# Fitting a nanobody to a MoaF-like protein

The target was a MoaF-like domain-containing protein from Actinomycetota, possibly a single domain of the full protein. The site combined strands and neighbouring loops, with hydrophobic side chains alongside polar and charged ones.

Target sequence: MSETFPAANKKAVIDFGYDGPFGPFAAELSFNEADSTVTFLVTRGSMLDKTETCSYEASMITEGIWLVMWREADGLTVVQIQDFNTGRVTSGVTTPDHQLVQINGAISLL

Starting nanobody: DVQLVESGGGLVQPGGSLRLSCAASESIASIYAMAWYRQGPGEQRELVAVIFNNGGINYADSVKGRFTISRDNAKNMVYLLMSNLRPEDTAVYYCNRGFFDPWGQGTQVTVSS

All structures and binding effects described here were predicted by a model, not measured at the bench. Numbering is sequential along each chain and follows no antibody scheme.

At the start, the nanobody's CDR1 met target F22, L76 and T95 to D97, CDR2 lay along target F22, P24, S46 and M47, and CDR3 reached target D97, Q99 and L100.

## Trial 1: Y32L/V50P/G98H

In CDR1, Y32 rested against target F22, L76, T95 and P96, its backbone hydrogen-bonded to target D97. V50 in CDR2 also touched target F22, while G98 in CDR3 grazed target Q99 and L100.

The variant was expected to be a far weaker binder than the starting design. It could not be placed reliably on the target. Losing the tyrosine ring or putting proline in a strand could each have done harm, but the mutations were not separated.

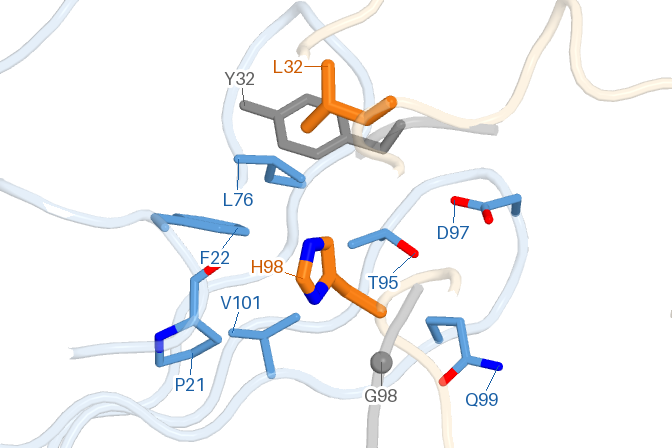
Y32L and G98H overlaid on the earlier pose near target F22, L76 and Q99, with old side chains gray, new ones orange and target residues blue. The close-ups each come from a single predicted structure, whose polar contacts are dashed; only those that persist from model to model count as bonds in the text.

## Trial 2: Y32G/F52Y/G98F

This trial removed the Y32 side chain from its hydrophobic patch, added a hydroxyl to CDR2's F52, which touched target F22 and M47, and put a ring at binder position 98.

Much weaker binding was predicted, and no dependable pose emerged. Glycine cannot replace a tyrosine's packing surface, making Y32G a plausible but unproven cause.

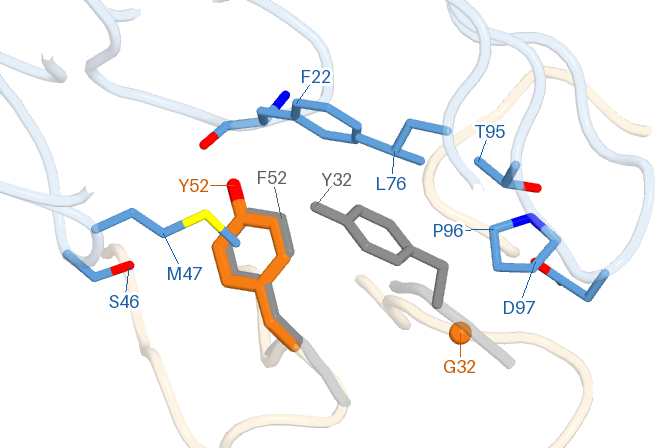
Y32G and F52Y on the earlier pose, near target F22, M47 and L76.

## Trial 3: Y32L/N54M/F100D

Leucine again replaced Y32, alongside mutations at CDR2's N54, which touched target M47, and CDR3's F100, which lay against target L100.

This too was expected to be a far weaker binder, with no trustworthy pose. The first three variants all lacked Y32, suggesting that it mattered, although placing a charge beside the target's leucine may also have hurt.

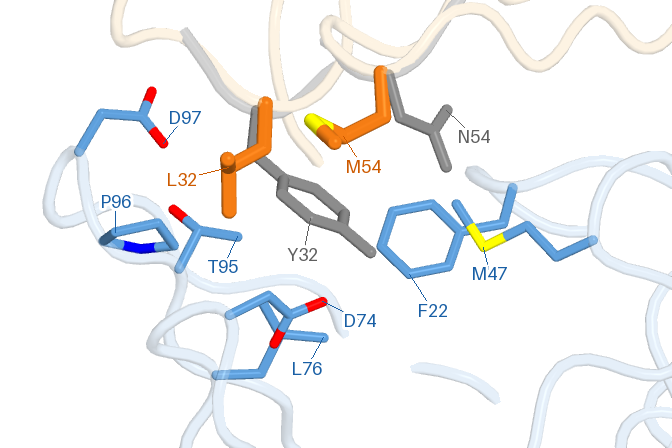
Y32L and N54M on the earlier pose, near target F22, M47 and L76.

## Trial 4: G98E/F99E/F100S

All three mutations fell in CDR3. G98 made only glancing contact, whereas F99 and F100 leaned on target L100 and hydrogen-bonded through their backbones to target Q99.

The prediction was for a much weaker binder, whose placement was uncertain. Trading two rings for polar groups probably cost hydrophobic contact, and target D97 may have repelled the glutamates.

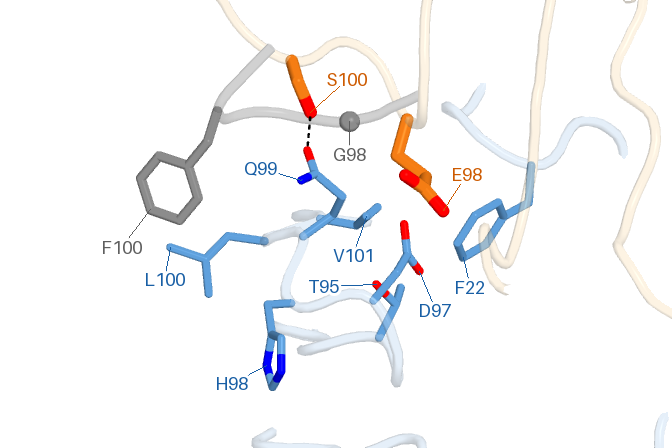
G98E and F100S near target D97, Q99 and L100.

## Trial 5: A29S

A29 in CDR1, which had no persistent contact with the target, became serine.

Predicted binding was essentially unchanged, so the starting design stayed. Serine found no steady partner either, which probably explains why the extra hydroxyl mattered little.

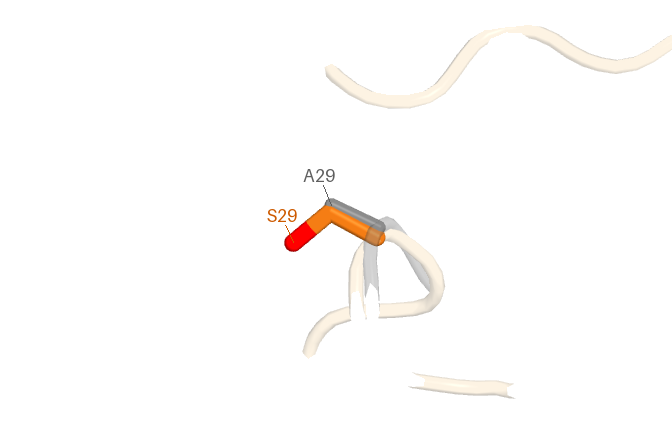
A29S, with no target residue close enough to draw.

## Trial 6: Y59K

Lysine replaced Y59, a CDR2 residue that only brushed target P24.

The variant was expected to bind about as well as the start and was not kept. Lysine made the same marginal contact, suggesting that this position contributed little.

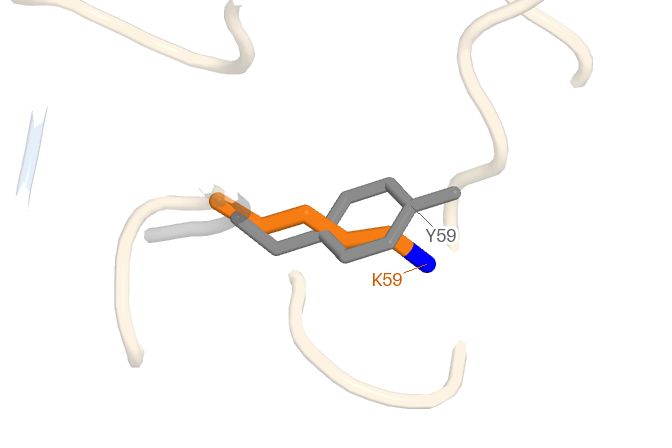
Y59K, with no target residue near enough to show.

## Trial 7: N54Y/N58T/G98Y

In CDR2, N54 touched target M47, and N58 hydrogen-bonded to the backbone of target F22, P24 and S46. G98 in CDR3 scarcely reached the target.

This combination was expected to be a stronger binder and became the best design so far. The pose shifted. Binder Y54 lay against target K50 and D74, while binder T58 touched target S46 and bonded to its backbone. Binder Y98 hydrogen-bonded to target S46 and the backbone of target F22.

Elsewhere, binder Y32, V50 and F52 lost contact with target F22. Y32 gained a hydrogen bond to target K50 and contact with target D74, and F52 reached target S46. The new tyrosines, offering both a ring and a hydroxyl, may have supported this arrangement, but no single mutation can take the credit.

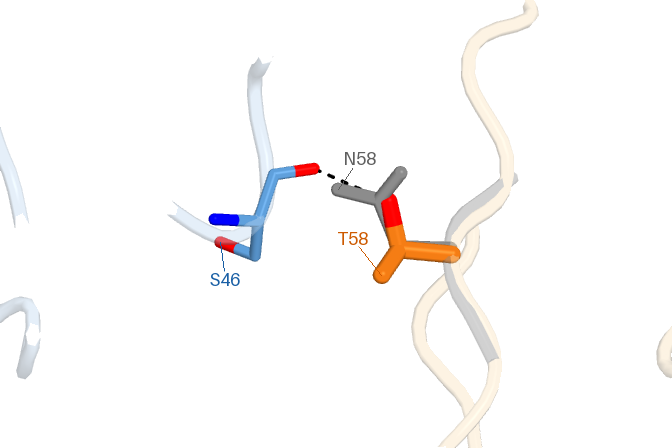
N58T beside target S46, with the old binder laid onto the new pose.

## Trial 8: R97Y/F99Y/F100L

In the shifted pose, CDR3's R97 formed a salt bridge with target D97, bonded to its backbone and touched target Q99. Binder F99 sat against target F22 and V101, while F100 skimmed target Q99.

Compared with the best design so far, a far weaker binder was expected. No reliable pose was found. Loss of the salt bridge is a reasonable suspect, as is adding a hydroxyl beside hydrophobic residues.

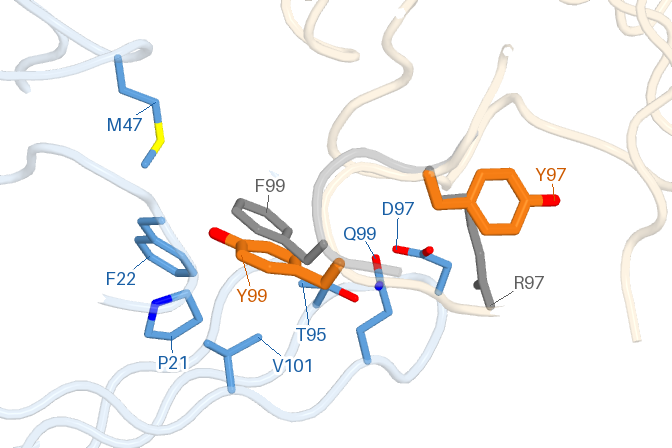
R97Y and F99Y on the earlier pose, near target F22, D97 and V101.

## Trial 9: I31N

I31 in CDR1 rested against target D97 and was changed to the similarly sized but polar asparagine.

This mutation alone was predicted to weaken binding greatly, leaving the pose unresolved. One contact hardly explains so large an effect; isoleucine may also have helped shape the loop carrying Y32.

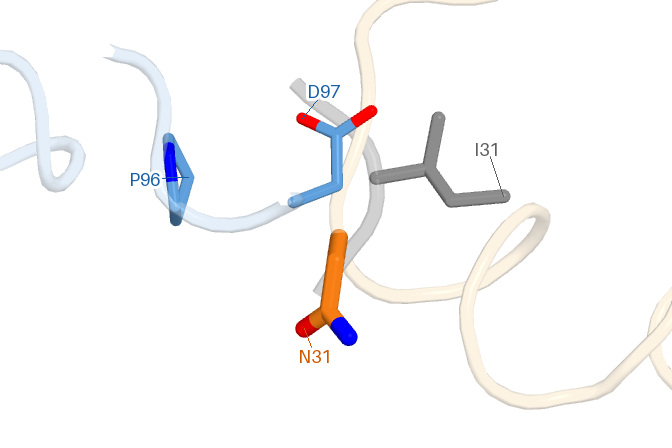
I31N on the earlier pose, beside target P96 and D97.

## Trial 10: F52N

Asparagine replaced CDR2's F52, whose ring covered target S46 and M47.

The result was expected to be a much weaker binder and had no convincing placement. A small amide probably could not match the broad nonpolar face that phenylalanine offered the methionine.

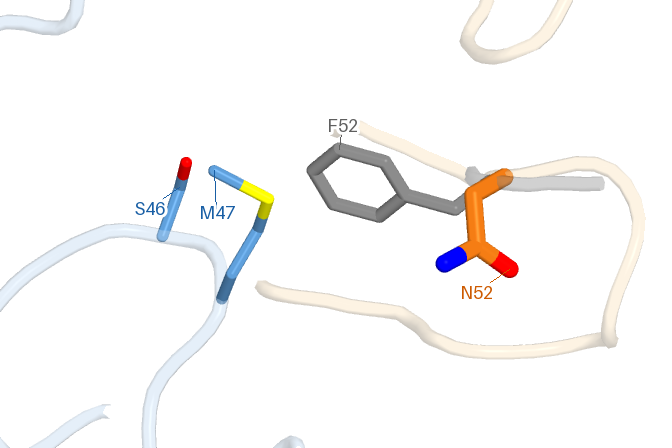
F52N on the earlier pose, beside target S46 and M47.

## Trial 11: I31L/Y32H/I57T

Binder I31 touched target D97. Its neighbour Y32 now nestled among target M47, D74, L76, T95 and P96, hydrogen-bonding to target K50 and D74. I57 in CDR2 had no lasting contact.

Binding was expected to be far weaker, and the complex could not be modelled with confidence. Histidine may have been too short to make tyrosine's hydrogen bonds, though the altered branching at position 31 could also have contributed.

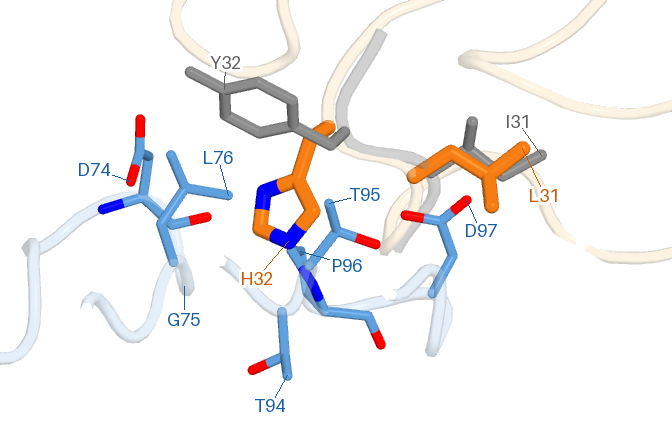
I31L and Y32H on the earlier pose, near target D74, L76 and D97.

## Trial 12: T58D

T58 in CDR2, which touched target S46 and bonded to its backbone, became aspartate.

The variant was expected to be a stronger binder and was carried forward as the best design so far. D58 stayed against target S46 but hydrogen-bonded to its side chain. A carboxylate is a good acceptor for a serine hydroxyl, which may explain the gain.

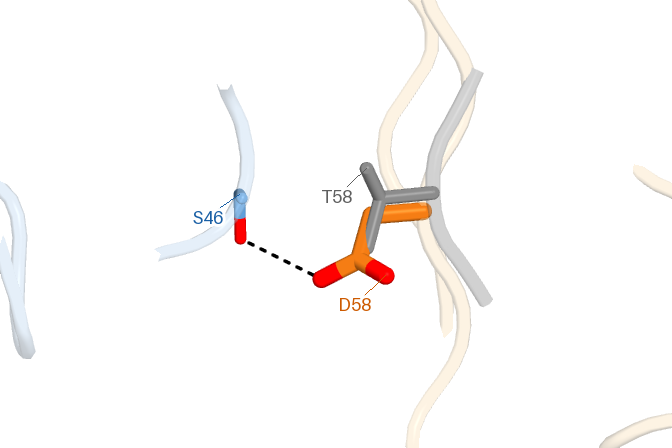
T58D beside target S46.

## Trial 13: D58G

Glycine at binder position 58 removed the side chain that bonded to target S46.

A far weaker binder was predicted. G58 made no steady contact, and binder Y32 also lost touch with target M47. Together with the previous trial, this suggested that a polar side chain here helped steady the wider interface.

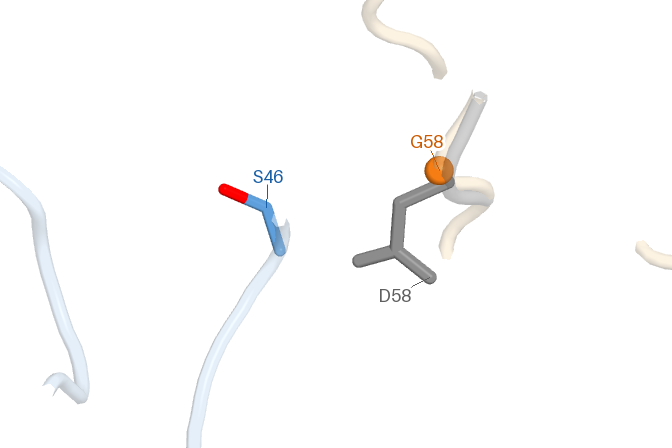
D58G beside target S46.

## Trial 14: F52N

F52N was tried again, now in the design carrying D58, where the ring still lay over target S46 and M47.

Once more the variant was expected to bind much more weakly, without a credible pose. The aspartate apparently could not compensate for losing the ring.

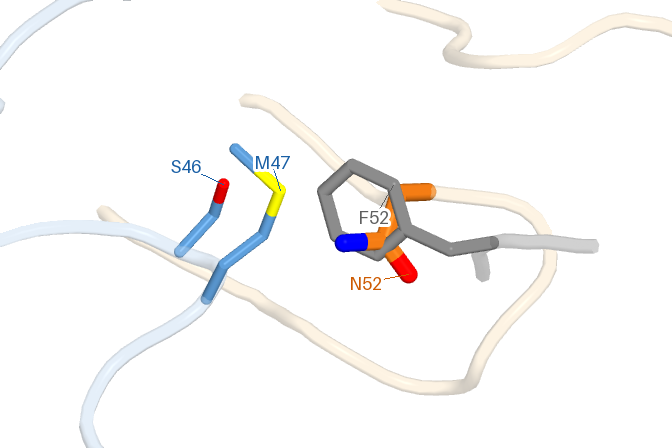
F52N beside target S46 and M47.

## Trial 15: S30L

S30 in CDR1, at the fringe of target P96 and D97, became leucine.

No appreciable change in binding was expected, and serine was retained. Leucine only grazed the same residues, so its extra bulk probably went unused.

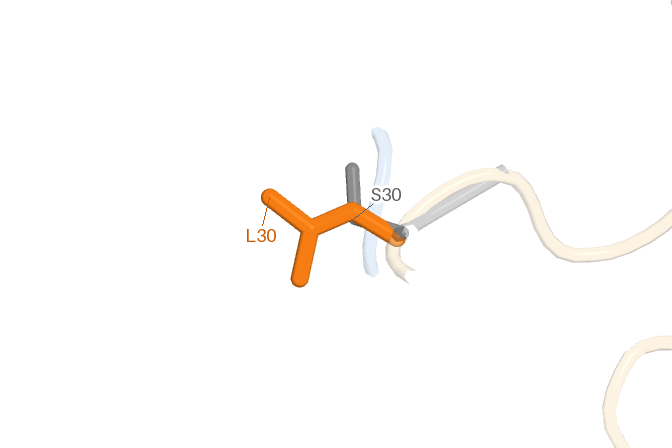
S30L, with no target residue close enough to draw.

## Trial 16: Y54E

Y54 in CDR2, by now lying against target M47 and K50, was replaced with glutamate.

The mutant was expected to be a far weaker binder, and its pose was uncertain. Glutamate might have paired with target K50, but losing the ring and bringing negative charge near target D74 probably outweighed any such benefit.

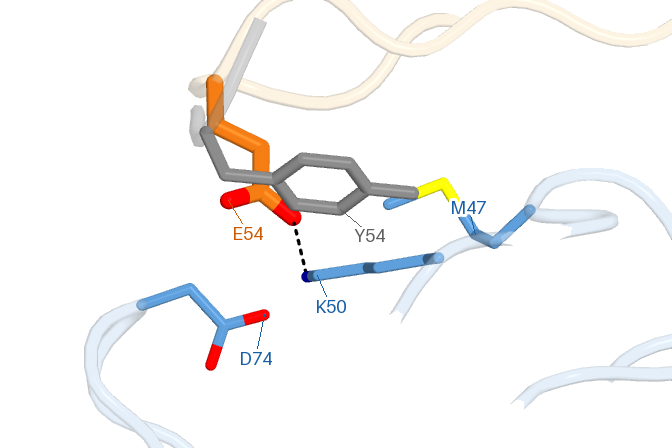
Y54E near target M47, K50 and D74.

## The final design

The best design overall came from trial 12 and carried N54Y/N58D/G98Y relative to the start. It was expected to be a far stronger binder than the starting nanobody, although confidence in its modelled interface was only moderate.

Final nanobody: DVQLVESGGGLVQPGGSLRLSCAASESIASIYAMAWYRQGPGEQRELVAVIFNYGGIDYADSVKGRFTISRDNAKNMVYLLMSNLRPEDTAVYYCNRYFFDPWGQGTQVTVSS

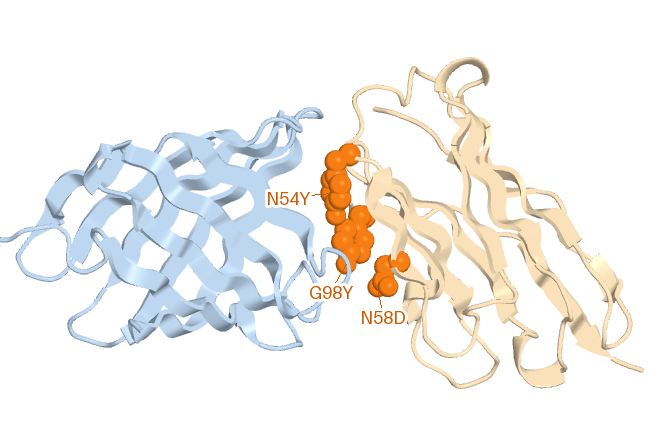
The final complex, with the target pale blue, the binder pale orange and side chains that differ from the start as orange spheres.

## What this target wants

The predictions favored aromatic side chains supported by well-placed polar contacts. Single mutations gave the clearest evidence: binder I31 against target D97, the rings of binder F52 and Y54 along target S46, M47 and K50, and binder D58 hydrogen-bonded to target S46.

Contacts and combined mutations also pointed to binder Y32 reaching target K50, D74 and L76, R97 pairing with target D97, Y98 bonding to target F22 and S46, and F99 covering target F22 and V101. Their individual contributions were never isolated.

The mutations tried at peripheral binder positions 29, 30 and 59 made little predicted difference. The changes to avoid, according to the predictions, were replacing interface rings with small or acidic side chains, making position 31 polar and removing the side chain at position 58.